Researcher: The starting design is a nanobody against a bacterial ATP-dependent DNA ligase.

Target: MKNLEEYNKKRDFEQTAEPEGKIKSSKGKLKFVVQRHAASRLHYDFRLEMDGVLKSWAVPKGPSLNPADKRLGMMVEDHPFDYRTFEGSIPEGNYGAGEVEIWDEGTYEPLNKVSGRTDDQTMQQELKSGSVKIIMHGKKLKGEFALVKIKNAEDGNPWLLIKHKDEFAADHYDAEENTDPDSKVSEYLRAKKKVVAAAGKKRR

Nanobody: EVQLVESGGGLVQAGGSLRLSCVASGITLGNNLLAWYRQPPGNERDWVATIFDDQIIYADSVKGRFTVSRDNAKNTLYLQMNSLEPEDTATYYCWDDSNKIWGQGTLVTVSS

Backbone model:
Amino acid sequence: MKNLEEYNKKRDFEQTAEPEGKIKSSKGKLKFVVQRHAASRLHYDFRLEMDGVLKSWAVPKGPSLNPADKRLGMMVEDHPFDYRTFEGSIPEGNYGAGEVEIWDEGTYEPLNKVSGRTDDQTMQQELKSGSVKIIMHGKKLKGEFALVKIKNAEDGNPWLLIKHKDEFAADHYDAEENTDPDSKVSEYLRAKKKVVAAAGKKRR
Amino acid sequence: EVQLVESGGGLVQAGGSLRLSCVASGITLGNNLLAWYRQPPGNERDWVATIFDDQIIYADSVKGRFTVSRDNAKNTLYLQMNSLEPEDTATYYCWDDSNKIWGQGTLVTVSS
């Protein structure tokens, strides 16, 4: 129950279309989603179903298929399972105001299965250890990835999201280059740029 | 010998701006994982922002009001704070995670 306290605290559900926080698990393979979020700054939310919630990291440059890339991910509050399907606007004045879209989605599983444990139990243990190793089955993200916590960090939640070398690896990857240029978030960002440019002209 | 020294704190009215500096000596900041933290009076130290290479992320409480930058020629990490609120009142610390060192802190007081 405490997993979603912070999520619920930050939101006014009369003012946002975001789902209320409820613990819920899939019955099958563990789900993941990556949401592209144009808030005050553009970022990608990398979310893994685990323990009846979505464990979540904010990844400013987005995931990469290049094993040489170390993508900073700051772990944030847990999100409800139903948040994995959320797309749309969060009105100004609310936490995370801006535009959200699904960038990738699918299932995932532990890289290293443990006899006598469910995949969910295995992932919870790996999260606690600070080293999460998974196989992604997404439309964009496929194959082996790791999330590695930066040890000895004071009160921050910095992790690194790293692609492992396999048949799905690339030698160059930019998440923004793998985004629909006509998506809702892309349109939102272009409209925001026009407003800033017009305001600059008016001040002249 | 090896240290981080913050400066630029002070008293400012709500809605105002300050720029904090964190100058390193005895080490090179480079592409280290660096962070800003703050400690409000009587409270625990809170994370504000992290920079790693060219990747930056901020705490939600600073909502695009704060900007982190780095000047490698001056071996200095900056925190530009705009639209300051009384809740931003704290001692601000820089942190170098690669070398596991804190700065001494600089006090920011935002009056209403």

How does it sit?

Modeller: Numbering runs sequentially along each chain, without an antibody scheme. The binder's CDR2 lies across target Pro60, Leu72, Met74 and Leu160. Its CDR1 reaches target Ile150, and CDR3 meets the loop just beyond, with framework residues extending the interface. All structures and outcomes here are computed, with no affinity measurements behind them.

Researcher: What does the first substitution, p.Ile57Thr, do?

Modeller: It is predicted to weaken binding. Ile57 in CDR2 rests against target Pro60, Leu72 and Met74, and the smaller, polar threonine probably covers that nonpolar patch poorly. The variant has no reliable placement.

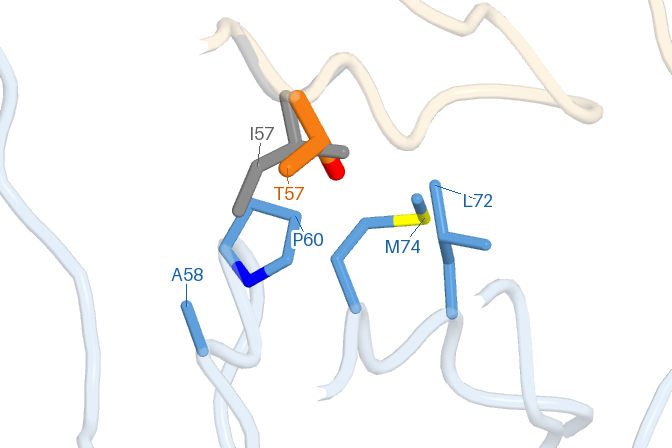
p.Ile57Thr on the earlier pose near target Pro60, Leu72 and Met74, with the old side chain gray, the new orange and the target blue. Only one of the repeated predictions is pictured each time, with dashes for its possible hydrogen bonds; a bond that most other predictions lack is treated as absent in the text.

Researcher: And p.Leu34Asn?

Modeller: It ranks better and becomes the baseline. Neither side chain at this CDR1 position keeps steady contact with the target, and binder Tyr37 stops touching target Glu154, so the contacts leave the gain unexplained.

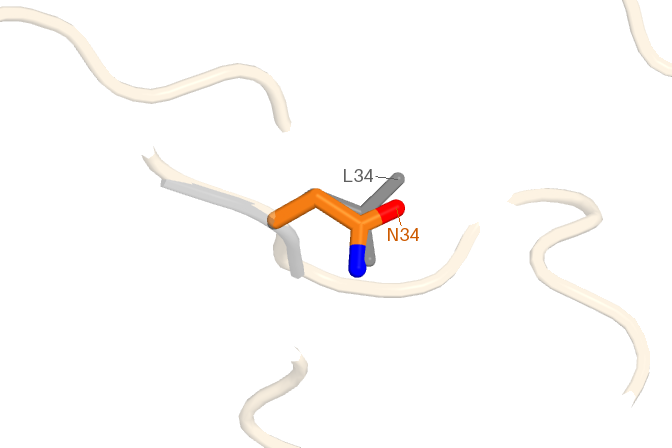
p.Leu34Asn, with no target residue close enough to draw.

Researcher: How about p.Leu33Thr/p.Asp97Asn?

Modeller: The pair badly underperforms in silico and has no dependable pose. In the baseline, Leu33 of CDR1 leans on target Pro158, while Asp97 of CDR3 only grazes target Ile150, Lys151 and Asn152. Lost hydrophobic contact is plausible, but either substitution could be responsible.

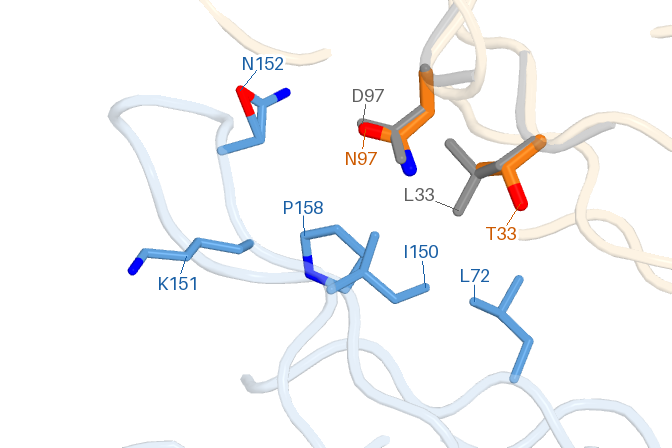
p.Leu33Thr/p.Asp97Asn on the earlier pose, near target Ile150, Asn152 and Pro158.

Researcher: What happens with p.Tyr58Phe/p.Lys100Arg?

Modeller: Predicted binding is essentially unchanged, so the baseline stays. Phenylalanine in CDR2 lies against target Arg41 as tyrosine does, suggesting the hydroxyl is dispensable. In CDR3, arginine gives up lysine's hydrogen bond to the target Lys151 backbone and only brushes that loop.

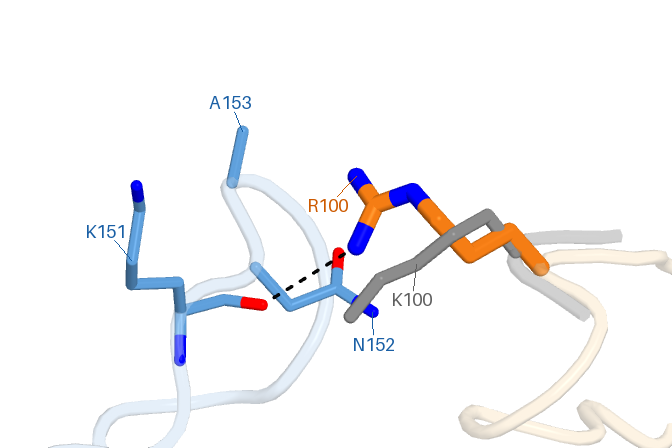
p.Lys100Arg beside target Lys151, Asn152 and Ala153.

Researcher: And p.Tyr58Asn/p.Asp97Trp?

Modeller: This ranks about level and is not kept. Tryptophan settles against target Ile150 and Asn152, which aspartate hardly reaches. Meanwhile Asn58 keeps little contact with target Arg41, and binder Phe66 loses its backbone hydrogen bond to that arginine. Gains and losses may cancel.

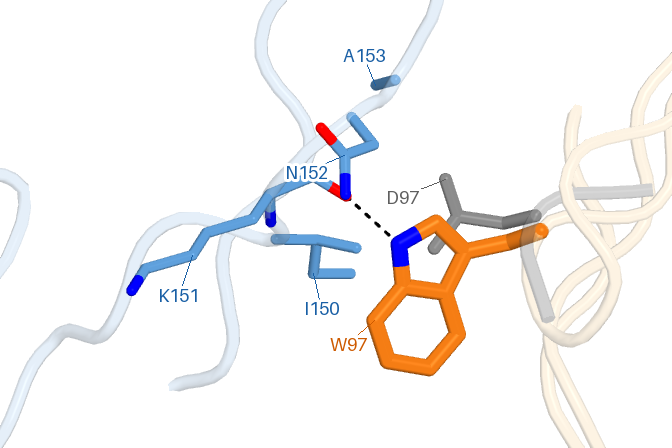
p.Asp97Trp beside target Ile150, Lys151, Asn152 and Ala153.

Researcher: What about p.Phe52Asn/p.Ile56Val, both in CDR2?

Modeller: They are expected to hurt, and the docking becomes uncertain. Phe52 covers target Lys70, Leu72 and Leu160, whereas Ile56 merely skims target Pro60. Replacing the ring with a small amide is the likelier cause, though this step does not isolate it.

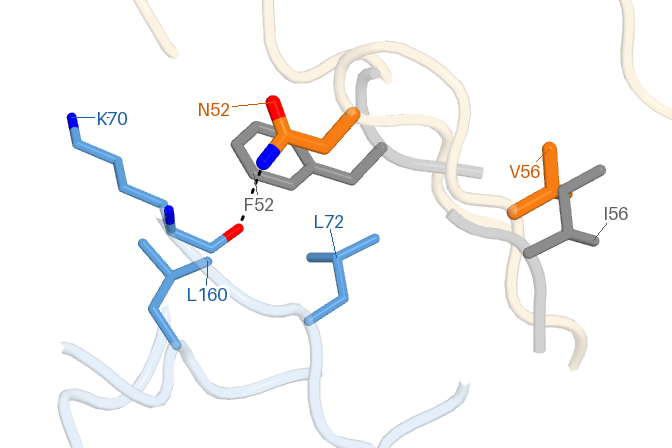
p.Phe52Asn/p.Ile56Val, with target Lys70, Leu72 and Leu160.

Researcher: How does p.Leu33Glu fare?

Modeller: Predicted binding is sharply reduced, with no trustworthy pose. A carboxylate replaces the leucine that touches target Pro158, and shielding a charge from water against a nonpolar surface is probably costly.

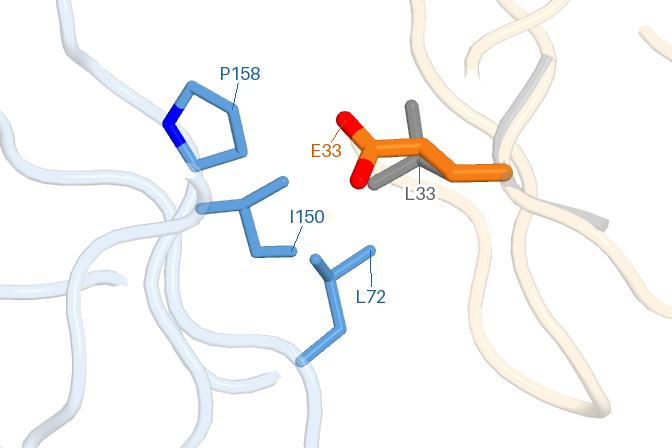
p.Leu33Glu on the earlier pose, near target Leu72, Ile150 and Pro158.

Researcher: And p.Phe52Asp/p.Tyr58Pro?

Modeller: That ranks far worse, and no convincing complex emerges. The rings that meet target Leu72, Leu160 and Arg41 are gone. Aspartate likely suits the leucines poorly, despite nearby lysines, and proline may distort the binder's backbone.

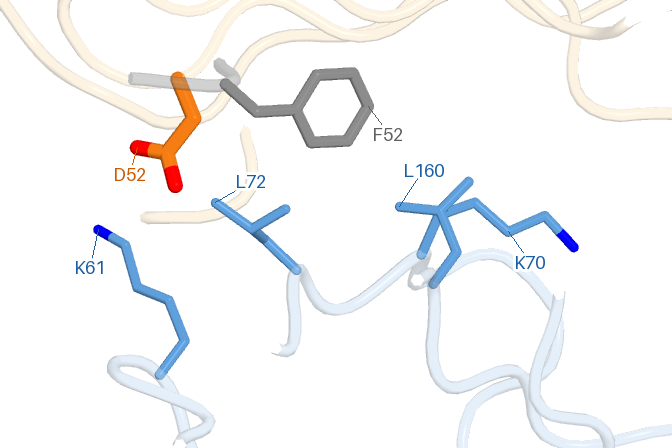
p.Phe52Asp near target Lys61, Lys70, Leu72 and Leu160.

Researcher: What does p.Ile57Arg do?

Modeller: It is predicted to weaken binding greatly, leaving the pose unresolved. The baseline's Ile57 nestles against target Ala58, Pro60 and Met74. With both threonine and arginine losing, I infer that this patch prefers a hydrophobic side chain.

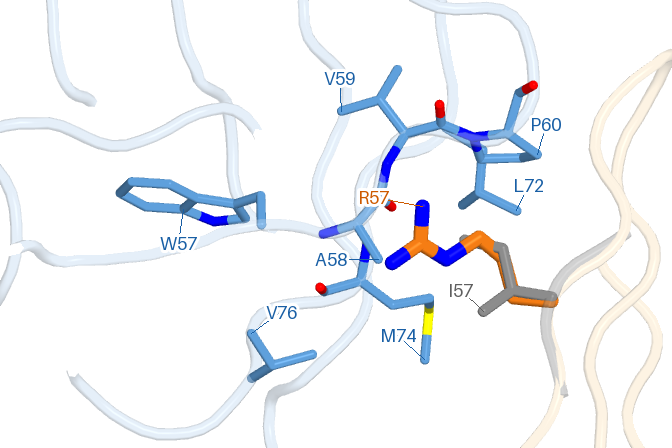
p.Ile57Arg on the earlier pose, near target Ala58, Pro60, Leu72 and Met74.

Researcher: And p.Ile56Thr/p.Asp97Ser?

Modeller: The pair outperforms the baseline by a wide margin in silico and replaces it. Yet the contacts hardly explain why: Thr56 still only skims target Pro60, and Ser97 lightly touches target Ile150, Asn152 and Ala153. Neither substitution can be credited alone.

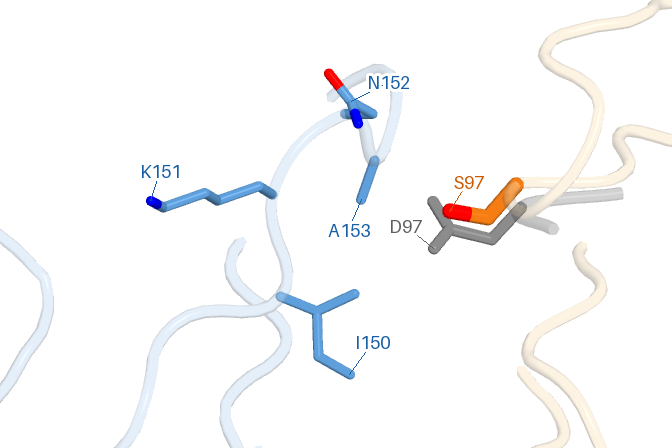
p.Asp97Ser beside target Ile150, Lys151, Asn152 and Ala153.

Researcher: How about p.Gln55Glu/p.Ser97Glu?

Modeller: These are expected to hurt severely, and the binder has no settled position. Gln55 in CDR2 lies against target Lys61, Arg71 and Leu72 and hydrogen-bonds to the backbone of target Lys70 and Leu72. Glutamate lacks its amide donor, which may matter, although the added charge at lightly engaged binder position 97 could contribute.

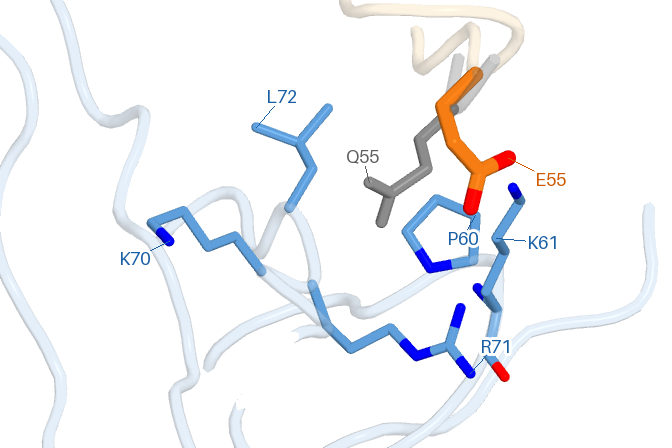
p.Gln55Glu among target Lys61, Lys70, Arg71 and Leu72.

Researcher: And p.Leu33Phe/p.Ser97Gly?

Modeller: The ranking is much worse, without a credible pose. Leu33 now sits against target Ile150 and Pro158, where a rigid ring may fit badly. Alternatively, glycine in place of the barely engaged serine may loosen CDR3.

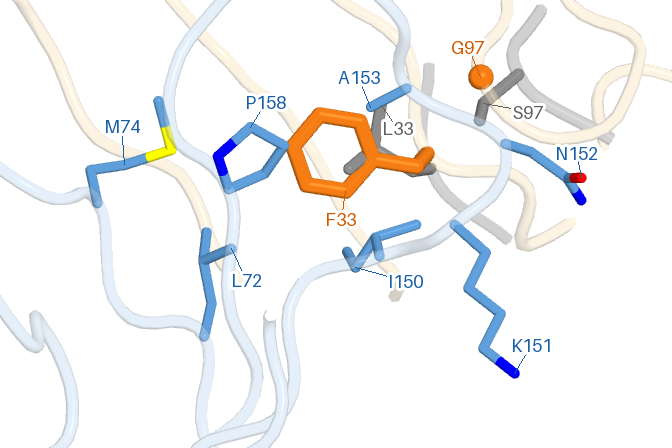
p.Leu33Phe/p.Ser97Gly near target Ile150, Asn152 and Pro158.

Researcher: What happens with p.Thr50Pro/p.Tyr58Asn?

Modeller: Predicted binding is improved, making this the baseline. Pro50 in CDR2 presses its nonpolar ring against target Leu72 and Met74, which threonine scarcely touches, while Asn58 largely releases target Arg41. Proline is a plausible contributor, but it never appears alone.

The surroundings shift too. Binder Tyr37 gains a hydrogen bond to target Asp155, and binder Trp47 meets target Asn157. Against that, binder Asp46 approaches the like charge of target Asp155, binder Ile57 leaves target Met74, and binder Trp95 leaves target Glu154.

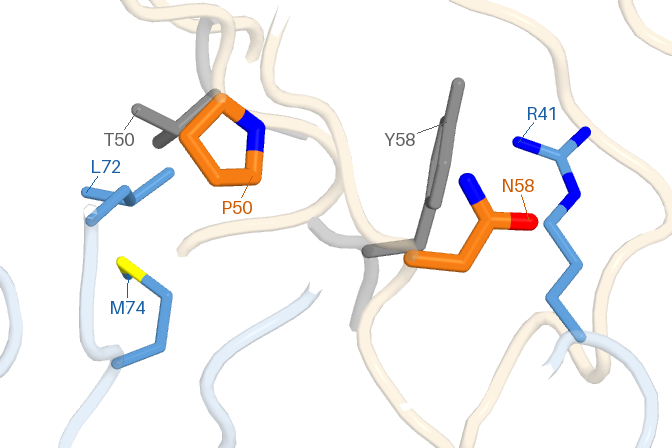
p.Thr50Pro/p.Tyr58Asn with target Arg41, Leu72 and Met74.

Researcher: And p.Leu33Arg/p.Phe52Leu?

Modeller: They underperform heavily in silico, with no reliable docking. Arginine brings charge to where leucine meets target Ile150 and Pro158, and Leu52 may cover target Lys70, Leu72 and Leu160 less fully than the ring does. Both could contribute.

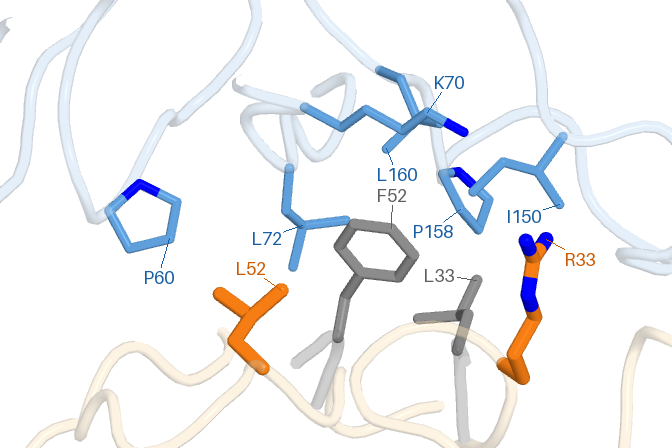
p.Leu33Arg/p.Phe52Leu on the earlier pose, near target Leu72, Ile150, Pro158 and Leu160.

Researcher: What about p.Leu33Val/p.Asp54Gly?

Modeller: Predicted binding holds roughly steady, and the baseline stands. Valine loses target Pro158 but keeps target Ile150, which binder Trp95 now also touches. Glycine removes the CDR2 salt bridge to target Lys61. Binder Phe52 also slips off target Leu72, and framework hydrogen bonds to target Ser40 and Tyr95 disappear. A smaller aliphatic residue seems tolerated at binder position 33, and the salt bridge looks dispensable in this combination.

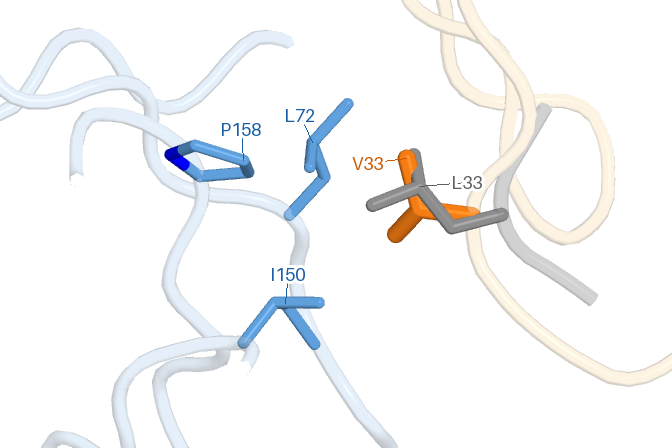
p.Leu33Val near target Leu72, Ile150 and Pro158.

Researcher: Which design is best overall?

Modeller: The one carrying p.Leu34Asn/p.Thr50Pro/p.Ile56Thr/p.Tyr58Asn/p.Asp97Ser. It ranks far better than the start, and its predicted interface is confident.

Final design: EVQLVESGGGLVQAGGSLRLSCVASGITLGNNLNAWYRQPPGNERDWVAPIFDDQTINADSVKGRFTVSRDNAKNTLYLQMNSLEPEDTATYYCWDSSNKIWGQGTLVTVSS

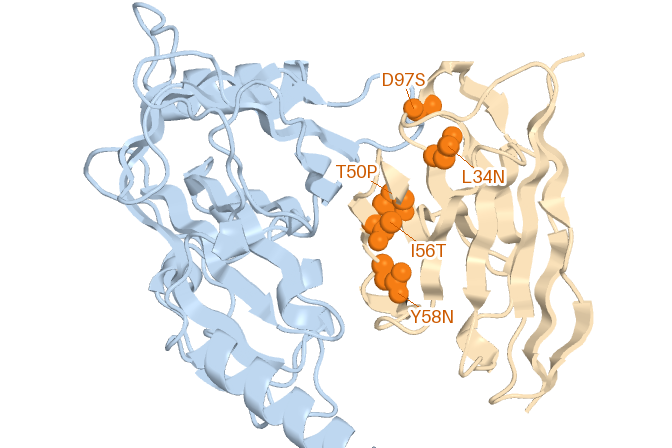
The final complex, with the target pale blue, the binder pale orange and the side chains that differ from the start as orange spheres.

Researcher: So what does this target want from a binder?

Modeller: The predictions favor nonpolar cover for its exposed hydrophobic surface. That means binder Ile57 against target Ala58 and Pro60, an aromatic at binder 52 over target Leu72 and Leu160, and leucine or perhaps valine at binder 33 beside target Ile150. They also favor binder Gln55, whose amide bonds to the target backbone. The best design adds Pro50 against target Leu72 and Met74, plus small polar residues at binder 34, 56, 58 and 97, though only Asn34 is shown to help by itself.

Binder positions 54, 58 and 100 appear more forgiving. Avoid polar or charged replacements at binder 33, 52 and 57, and be wary of a ring at 33, glutamate at 55 or proline at 58, remembering that much of this evidence comes from paired substitutions.